Q: How can a nanobody grip a site where greasy side chains lie among charged ones? It has to cover the former without leaving the latter stripped of water and unpaired. The target is a host attachment protein from Alphaproteobacteria.

Target sequence: MLRDFADRITWVAVADGEKALILKNEDTDARPALRVLSATEIDNPPARAQGTSRPGRMNDGRAGGARKSSFDETDFHRLAETQFARELSARLNRAALCDAFDRLIIIAPPATLGELRLHYHTELKSRLTAEIDKDLTGSPVEDIERHVASALAAAG

Starting nanobody: QVQLVESGGGLVQAGGSLRLSCAASGFTVSSSSMHWYRQAPGKEREWVAAITSNGGSTHYADSVKGRFTISRDNAKNTVYLQMNSLKPEDTAVYYCNVLSLDGGPGLTDYWGQGTQVTVSS

Predicted structure:
């Protein structure tokens, strides 16, 4: 550790497939006070809103035009979410390599956590204190602080 | 305003060497961690190397360990990437990046415009 235990820096990343907050704890583990360092969001409208007049379908032979447009629209939307998670992991990796934090807590739903994990650098992994399987991107900061306090207490 | 300007790219034969430079303005390179990334045509941008602000520790992607060296010249406010034993797969646009913690509303990424490196077989 480059800092003694009294000066340990804790970051919290709260994300889903479209939004991410990166926060820094400015108080104790037991009473966290989180300050937003970064807020990012992507514009990922439904594929229908993205303007194909003929959604991609795998079965064009059905009478009445029944198509698998929902598969194609879901594929594009999920690709954008996958790219967002990959970029978030890259940013957190860079921060870990910069010694910007000593401990990291990630709060995200399962699909987002799964994608983030594919890209963790070893320096990020070594600082990963907890992963919380929830979407708290729309939650008041006080709710996020309660989850963080619980996670830090459990880690010891 | 933070600016990063890469230079030193070019055409080189396999086995050759190049030194890339990243000149920084609007912040001090010694107070920030600096990174090199690269992007080959049709591929995603990949991380290459980092030099940390504290003590100048260096980190490298496995694909370049032992061949590339990142360094810093604080007097010139410049970061370098010495690339030796170059291979055709090193062909890419190389980007300098800084992740700033001190320059305003928290965490901010800044990128340069990139410099082309082409390694011929």

A: Every structure and outcome here is computed, and none is measured in a laboratory. Numbering runs sequentially along each chain, with no antibody scheme. The starting design has no reliably predicted binding position.

Q: What does S57T do in the binder's CDR2 loop?

A: It ranks better and becomes the baseline. Thr57 makes no lasting target contact, so the contacts don't explain the gain. Its branched side chain may steady the loop.

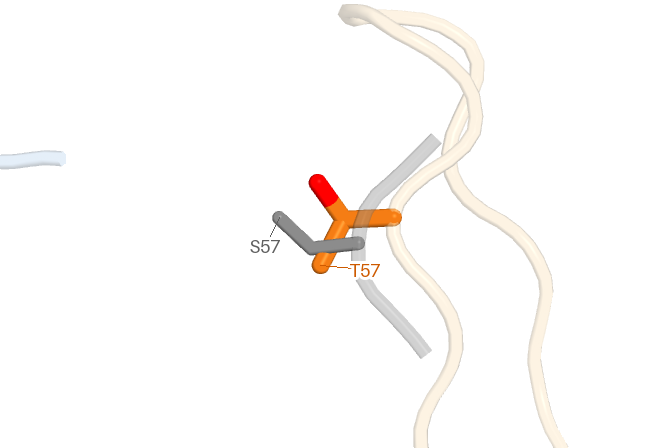
The S57T site, with the old side chain gray, the new one orange and no target residue, otherwise blue, near enough to draw. The close-ups each come from a single predicted structure, whose polar contacts are dashed; only those that persist from model to model count as bonds in the text.

Q: And L107F, in CDR3?

A: It scores far below the baseline. Leu107 rests against the target's Trp11, Ile22 and Arg91, with backbone hydrogen bonds to Leu37 and Arg91. Phenylalanine leaves the docking uncertain, perhaps because this version of the interface cannot adjust to the ring.

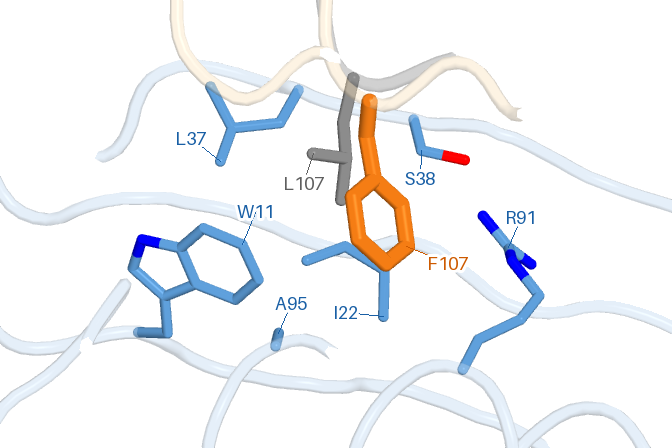
L107F beside the target's Trp11, Ile22, Leu37 and Arg91.

Q: What about S33D+N97D, in CDR1 and CDR3?

A: The pair ranks far worse, with no dependable pose. Ser33 lies against the target's Cys98, and Asn97 hydrogen-bonds to its Arg94. Burying a charge by Cys98 could be costly, but either replacement may be responsible.

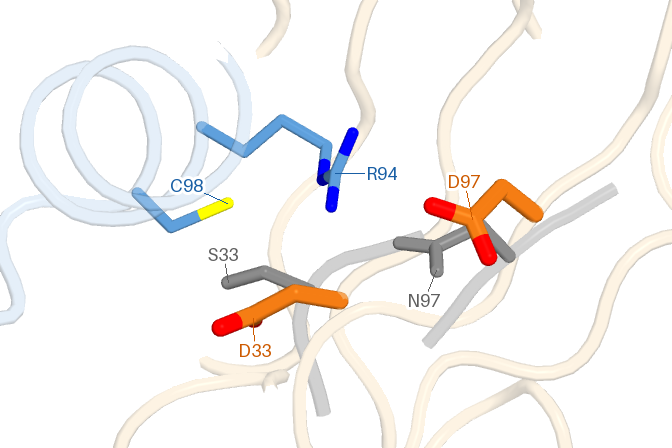
S33D+N97D with the target's Arg94 and Cys98.

Q: How does D109E fare in CDR3?

A: It is expected to hurt greatly. Asp109 forms salt bridges with the target's Arg91 and Arg94. Glutamate keeps the charge and adds one carbon, yet the complex becomes uncertain, for no evident reason.

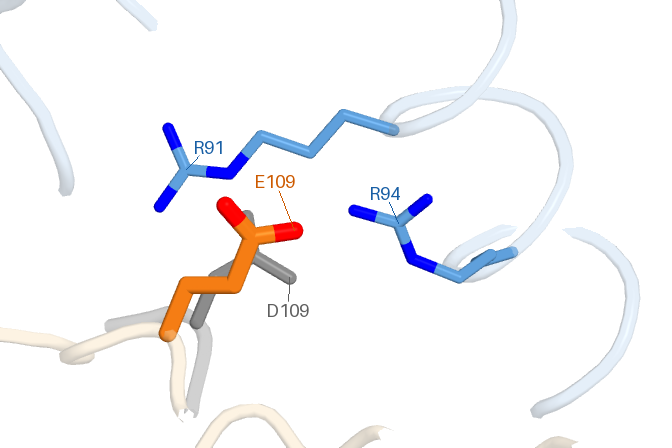
D109E laid onto the earlier pose, by the target's Arg91 and Arg94.

Q: And T52N, in CDR2?

A: This candidate scores above the baseline and replaces it. Thr52 only grazes the target's Leu97, whereas Asn52 hydrogen-bonds to its Asp99. The longer amide probably gives that carboxylate a partner that threonine cannot supply.

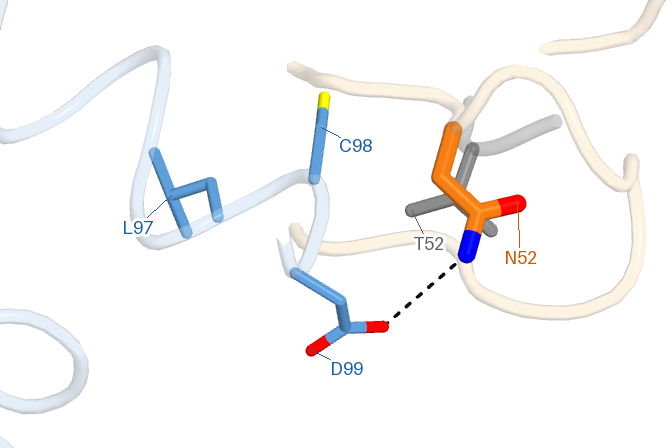
T52N near the target's Leu97, Cys98 and Asp99.

Q: What comes of S33D+L107M?

A: It ranks far worse and has no convincing placement. Ser33's contact with Cys98 and Leu107's with Trp11 and Leu37 are both at stake. Methionine is greasy but more flexible than leucine. Asp33 now appears in two failures, though never alone.

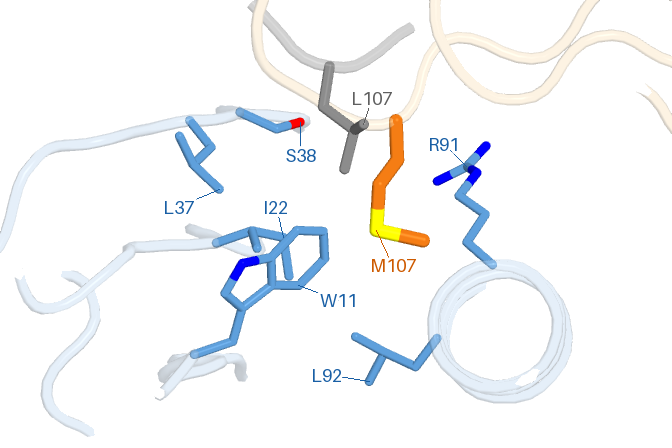
L107M among the target's Trp11, Ile22, Leu37 and Arg91.

Q: How about S33H+P105A?

A: That scores far below the baseline, without a settled pose. Histidine may crowd the target's Cys98, where serine fits. Pro105 in CDR3 has no steady contact, but removing its ring could loosen the loop.

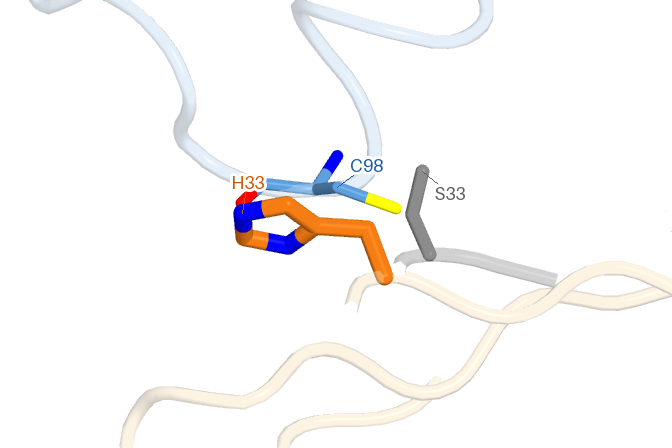
S33H next to the target's Cys98.

Q: And I51F+N97S?

A: Together they are expected to hurt badly. Ile51 in CDR2 makes no lasting target contact, and Asn97 now only brushes Arg94, so the contacts say little about why the docking becomes unreliable. A ring at 51 might disturb the nanobody's own packing.

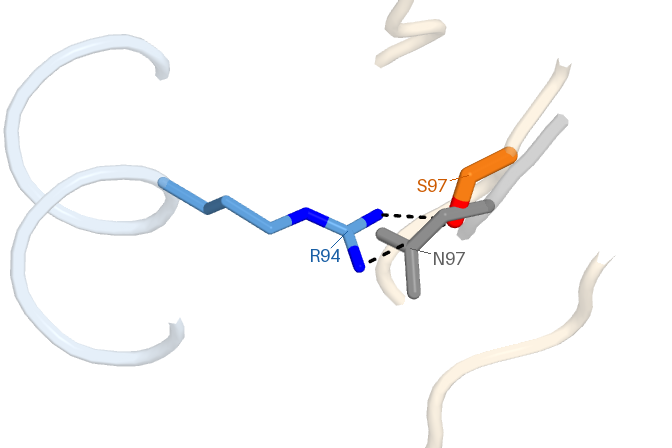
N97S near the target's Arg94.

Q: What does H59F do in CDR2?

A: It ranks far worse, and the pose is no longer trustworthy. His59 sits against the target's Leu97 and Glu123. Phenylalanine keeps a flat ring but lacks the polar nitrogens, which plausibly matter beside a carboxylate.

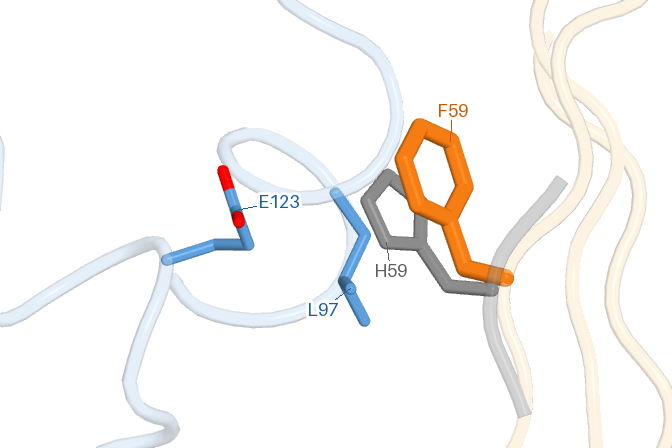
H59F laid onto the earlier pose, by the target's Leu97 and Glu123.

Q: What about N52F+G106P?

A: The candidate scores far below the baseline, with no clear binding position. Phenylalanine cannot make Asn52's hydrogen bond to Asp99. Proline restricts the CDR3 backbone where Gly106 skims the target's Leu37. Either could account for the loss.

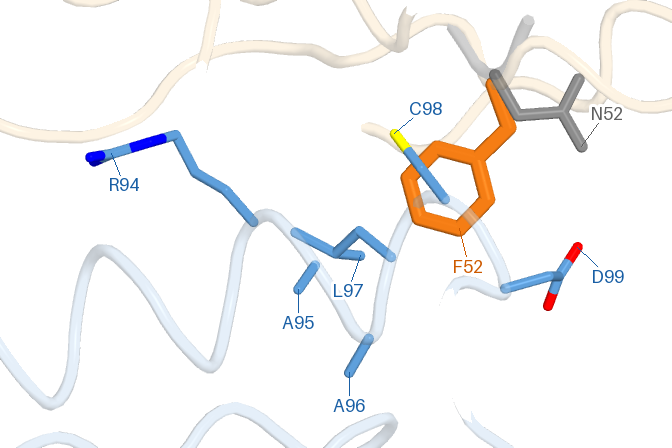
N52F laid onto the earlier pose, near the target's Leu97, Cys98 and Asp99.

Q: And P105D+D109E?

A: It ranks better, and both are carried forward. Unlike proline, Asp105 lightly touches the target's Arg35 and Val36, and an acid suits that positive neighbor. Glu109 keeps both salt bridges. The binder's Thr57 gains a hydrogen bond to Asp99, while Leu107 loses its backbone bond to Arg91.

Glu109 fares badly in a design lacking both Asn52 and Asp105, so its effect seems to depend on context. Neither replacement can take the credit alone.

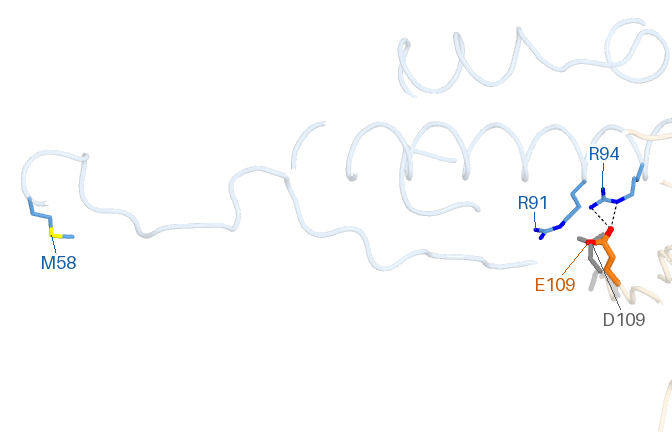
D109E with the target's Arg91 and Arg94.

Q: How does L107P fare?

A: It is expected to hurt severely, and leaves no credible pose. Leu107 now nestles against Trp11, Leu37, Ser38 and Arg91, and its backbone hydrogen-bonds with that of Leu37. Proline has a shorter reach and no backbone NH, so it probably fits this target strand poorly.

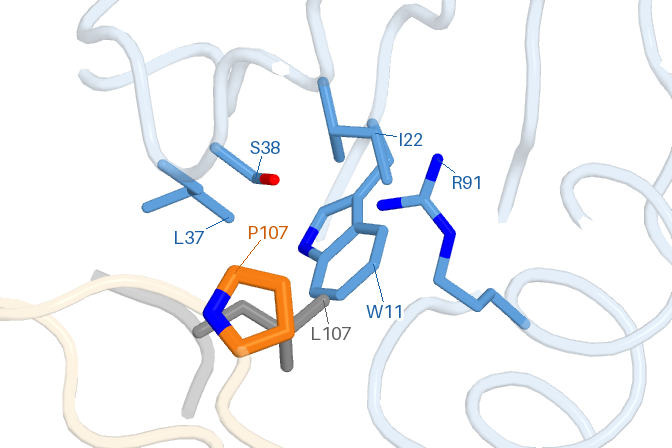
L107P facing the target's Trp11, Leu37, Ser38 and Arg91.

Q: What of S33G+G106A?

A: This scores above the baseline and takes its place. Gly33 touches Cys98 more lightly than serine does, and Ala106 grazes Arg35 as well as Leu37. Elsewhere, Thr57 settles against Asp99, and Asp105's backbone hydrogen-bonds to Arg35. More room in CDR1 or a firmer CDR3 could explain the gain.

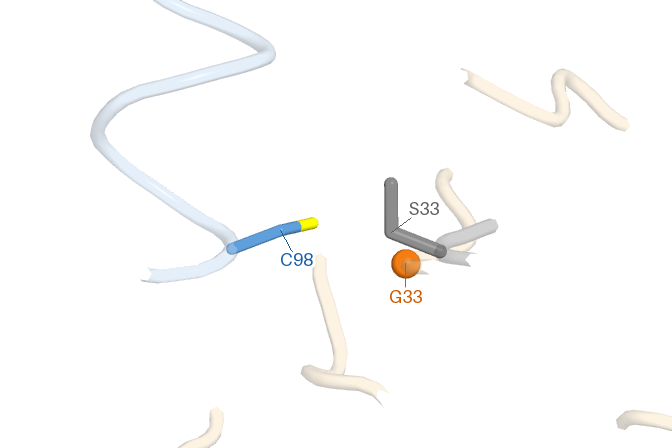
S33G beside the target's Cys98.

Q: What does L107F do on this baseline?

A: It ranks about the same and is not kept. Phe107 preserves leucine's contacts, including the backbone bond, and adds Ile22 and Arg91. The binder's Leu101 shifts from the target's Leu37 to Ala100. The interface now appears to tolerate the ring without profiting from it.

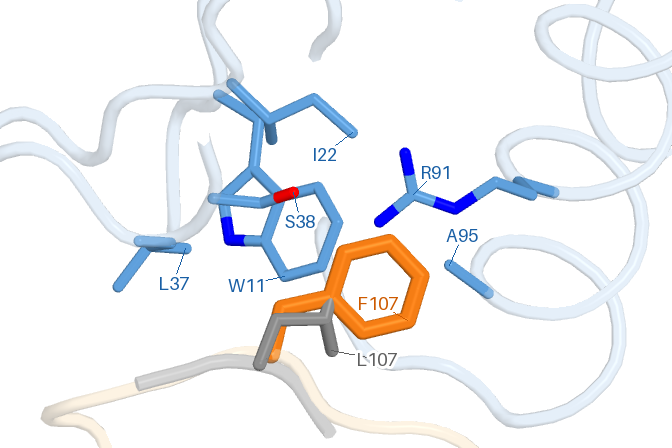
L107F amid the target's Trp11, Ile22, Leu37, Ser38 and Arg91.

Q: And L101V, in CDR3?

A: It scores roughly level, so leucine stays. Valine trades the target's Leu37 for Trp11, one greasy contact for another. The binder's Arg45 also comes near the like-charged Arg94, with no clear net cost.

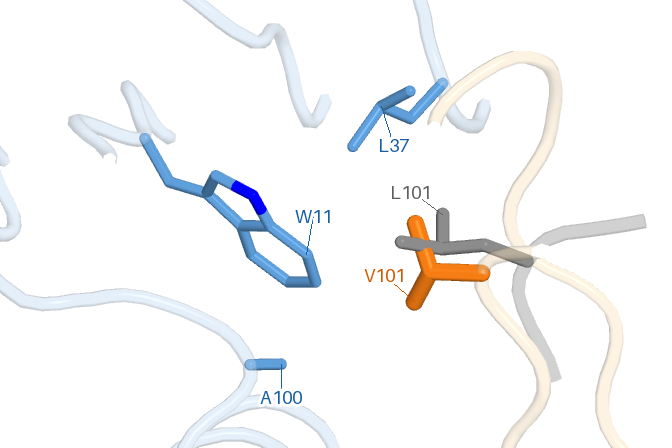
L101V near the target's Trp11, Leu37 and Ala100.

Q: How about G104P+L107F?

A: It is expected to make little difference, and the baseline stands. In CDR3, Pro104 loses glycine's backbone hydrogen bond to Arg35, and Asp105 loses its own. Phe107 gives up Leu37, backbone bond included, but reaches Ile22, Arg91, Leu92 and Ala95. Leu101 moves from Leu37 to Cys98 and Ala100, while Ala106 leans on Leu37. Added packing may offset the lost bonds.

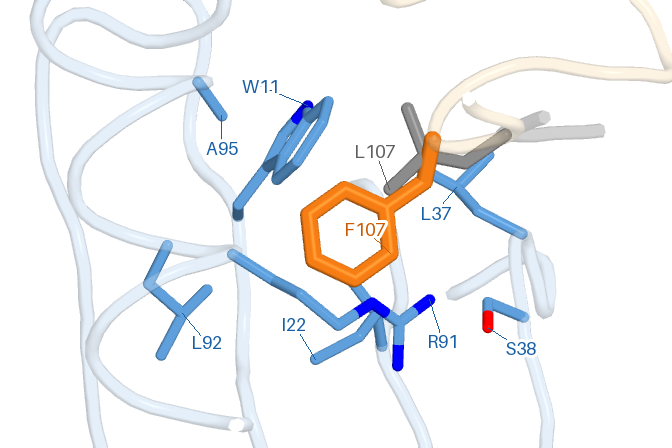
L107F by the target's Trp11, Ile22, Arg91, Leu92 and Ala95.

Q: What does T108V do in CDR3?

A: It ranks about even and is not adopted. Neither side chain holds a target contact, so swapping a hydroxyl for a methyl probably matters little. Thr57's packing against Asp99 slips, with no evident penalty.

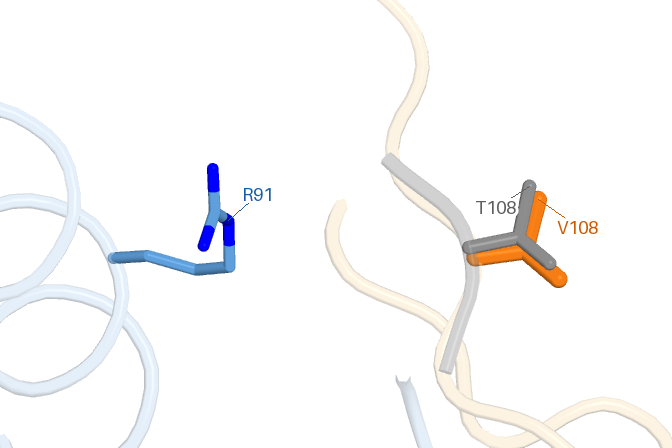
T108V near the target's Arg91.

Q: Which design is best overall?

A: The one carrying S33G+T52N+S57T+P105D+G106A+D109E. It ranks far better than the start, and its interface is predicted with confidence.

Final sequence: QVQLVESGGGLVQAGGSLRLSCAASGFTVSSSGMHWYRQAPGKEREWVAAINSNGGTTHYADSVKGRFTISRDNAKNTVYLQMNSLKPEDTAVYYCNVLSLDGGDALTEYWGQGTQVTVSS

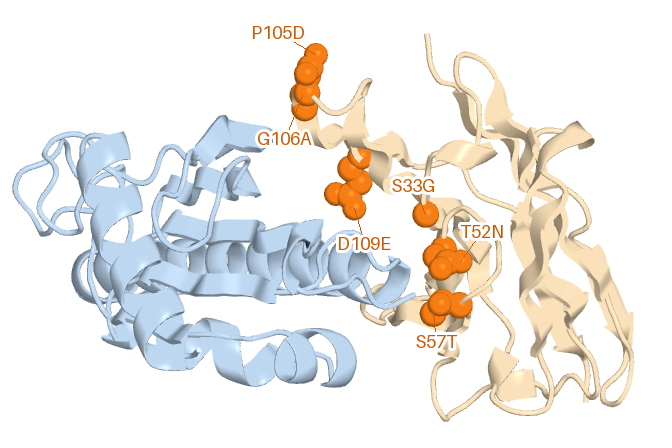
The final complex, with the target pale blue, the binder pale orange and side chains that differ from the start as orange spheres.

Q: What does this target want from a binder?

A: The predictions favor acids facing its helical arginines: the binder's Glu109 pairs with Arg91 and Arg94, and framework Glu44 with Arg86. The target's Asp99 suits neutral hydrogen-bond donors, here Asn52 and Thr57, and a polar ring, His59, lies between Leu97 and Glu123.

The binder's His35, Tyr37, Trp47 and Leu99 cover the helix from Arg94 to Cys98, the first two also hydrogen-bonding to Arg94. These four, like Glu44, are never varied.

Along the target's strands, the predictions favor greasy side chains at binder positions 101 and 107, covering Trp11 and Leu37. Leucine suffices at both. The backbone at 104, 105 and 107 adds hydrogen bonds to Arg35 and Leu37.

They disfavor proline at 107 and phenylalanine at 59. Bulk or charge at 33 and phenylalanine at 52 are also suspect, though seen only in pairs. Some verdicts depend on the surrounding design, as Glu109 and Phe107 show.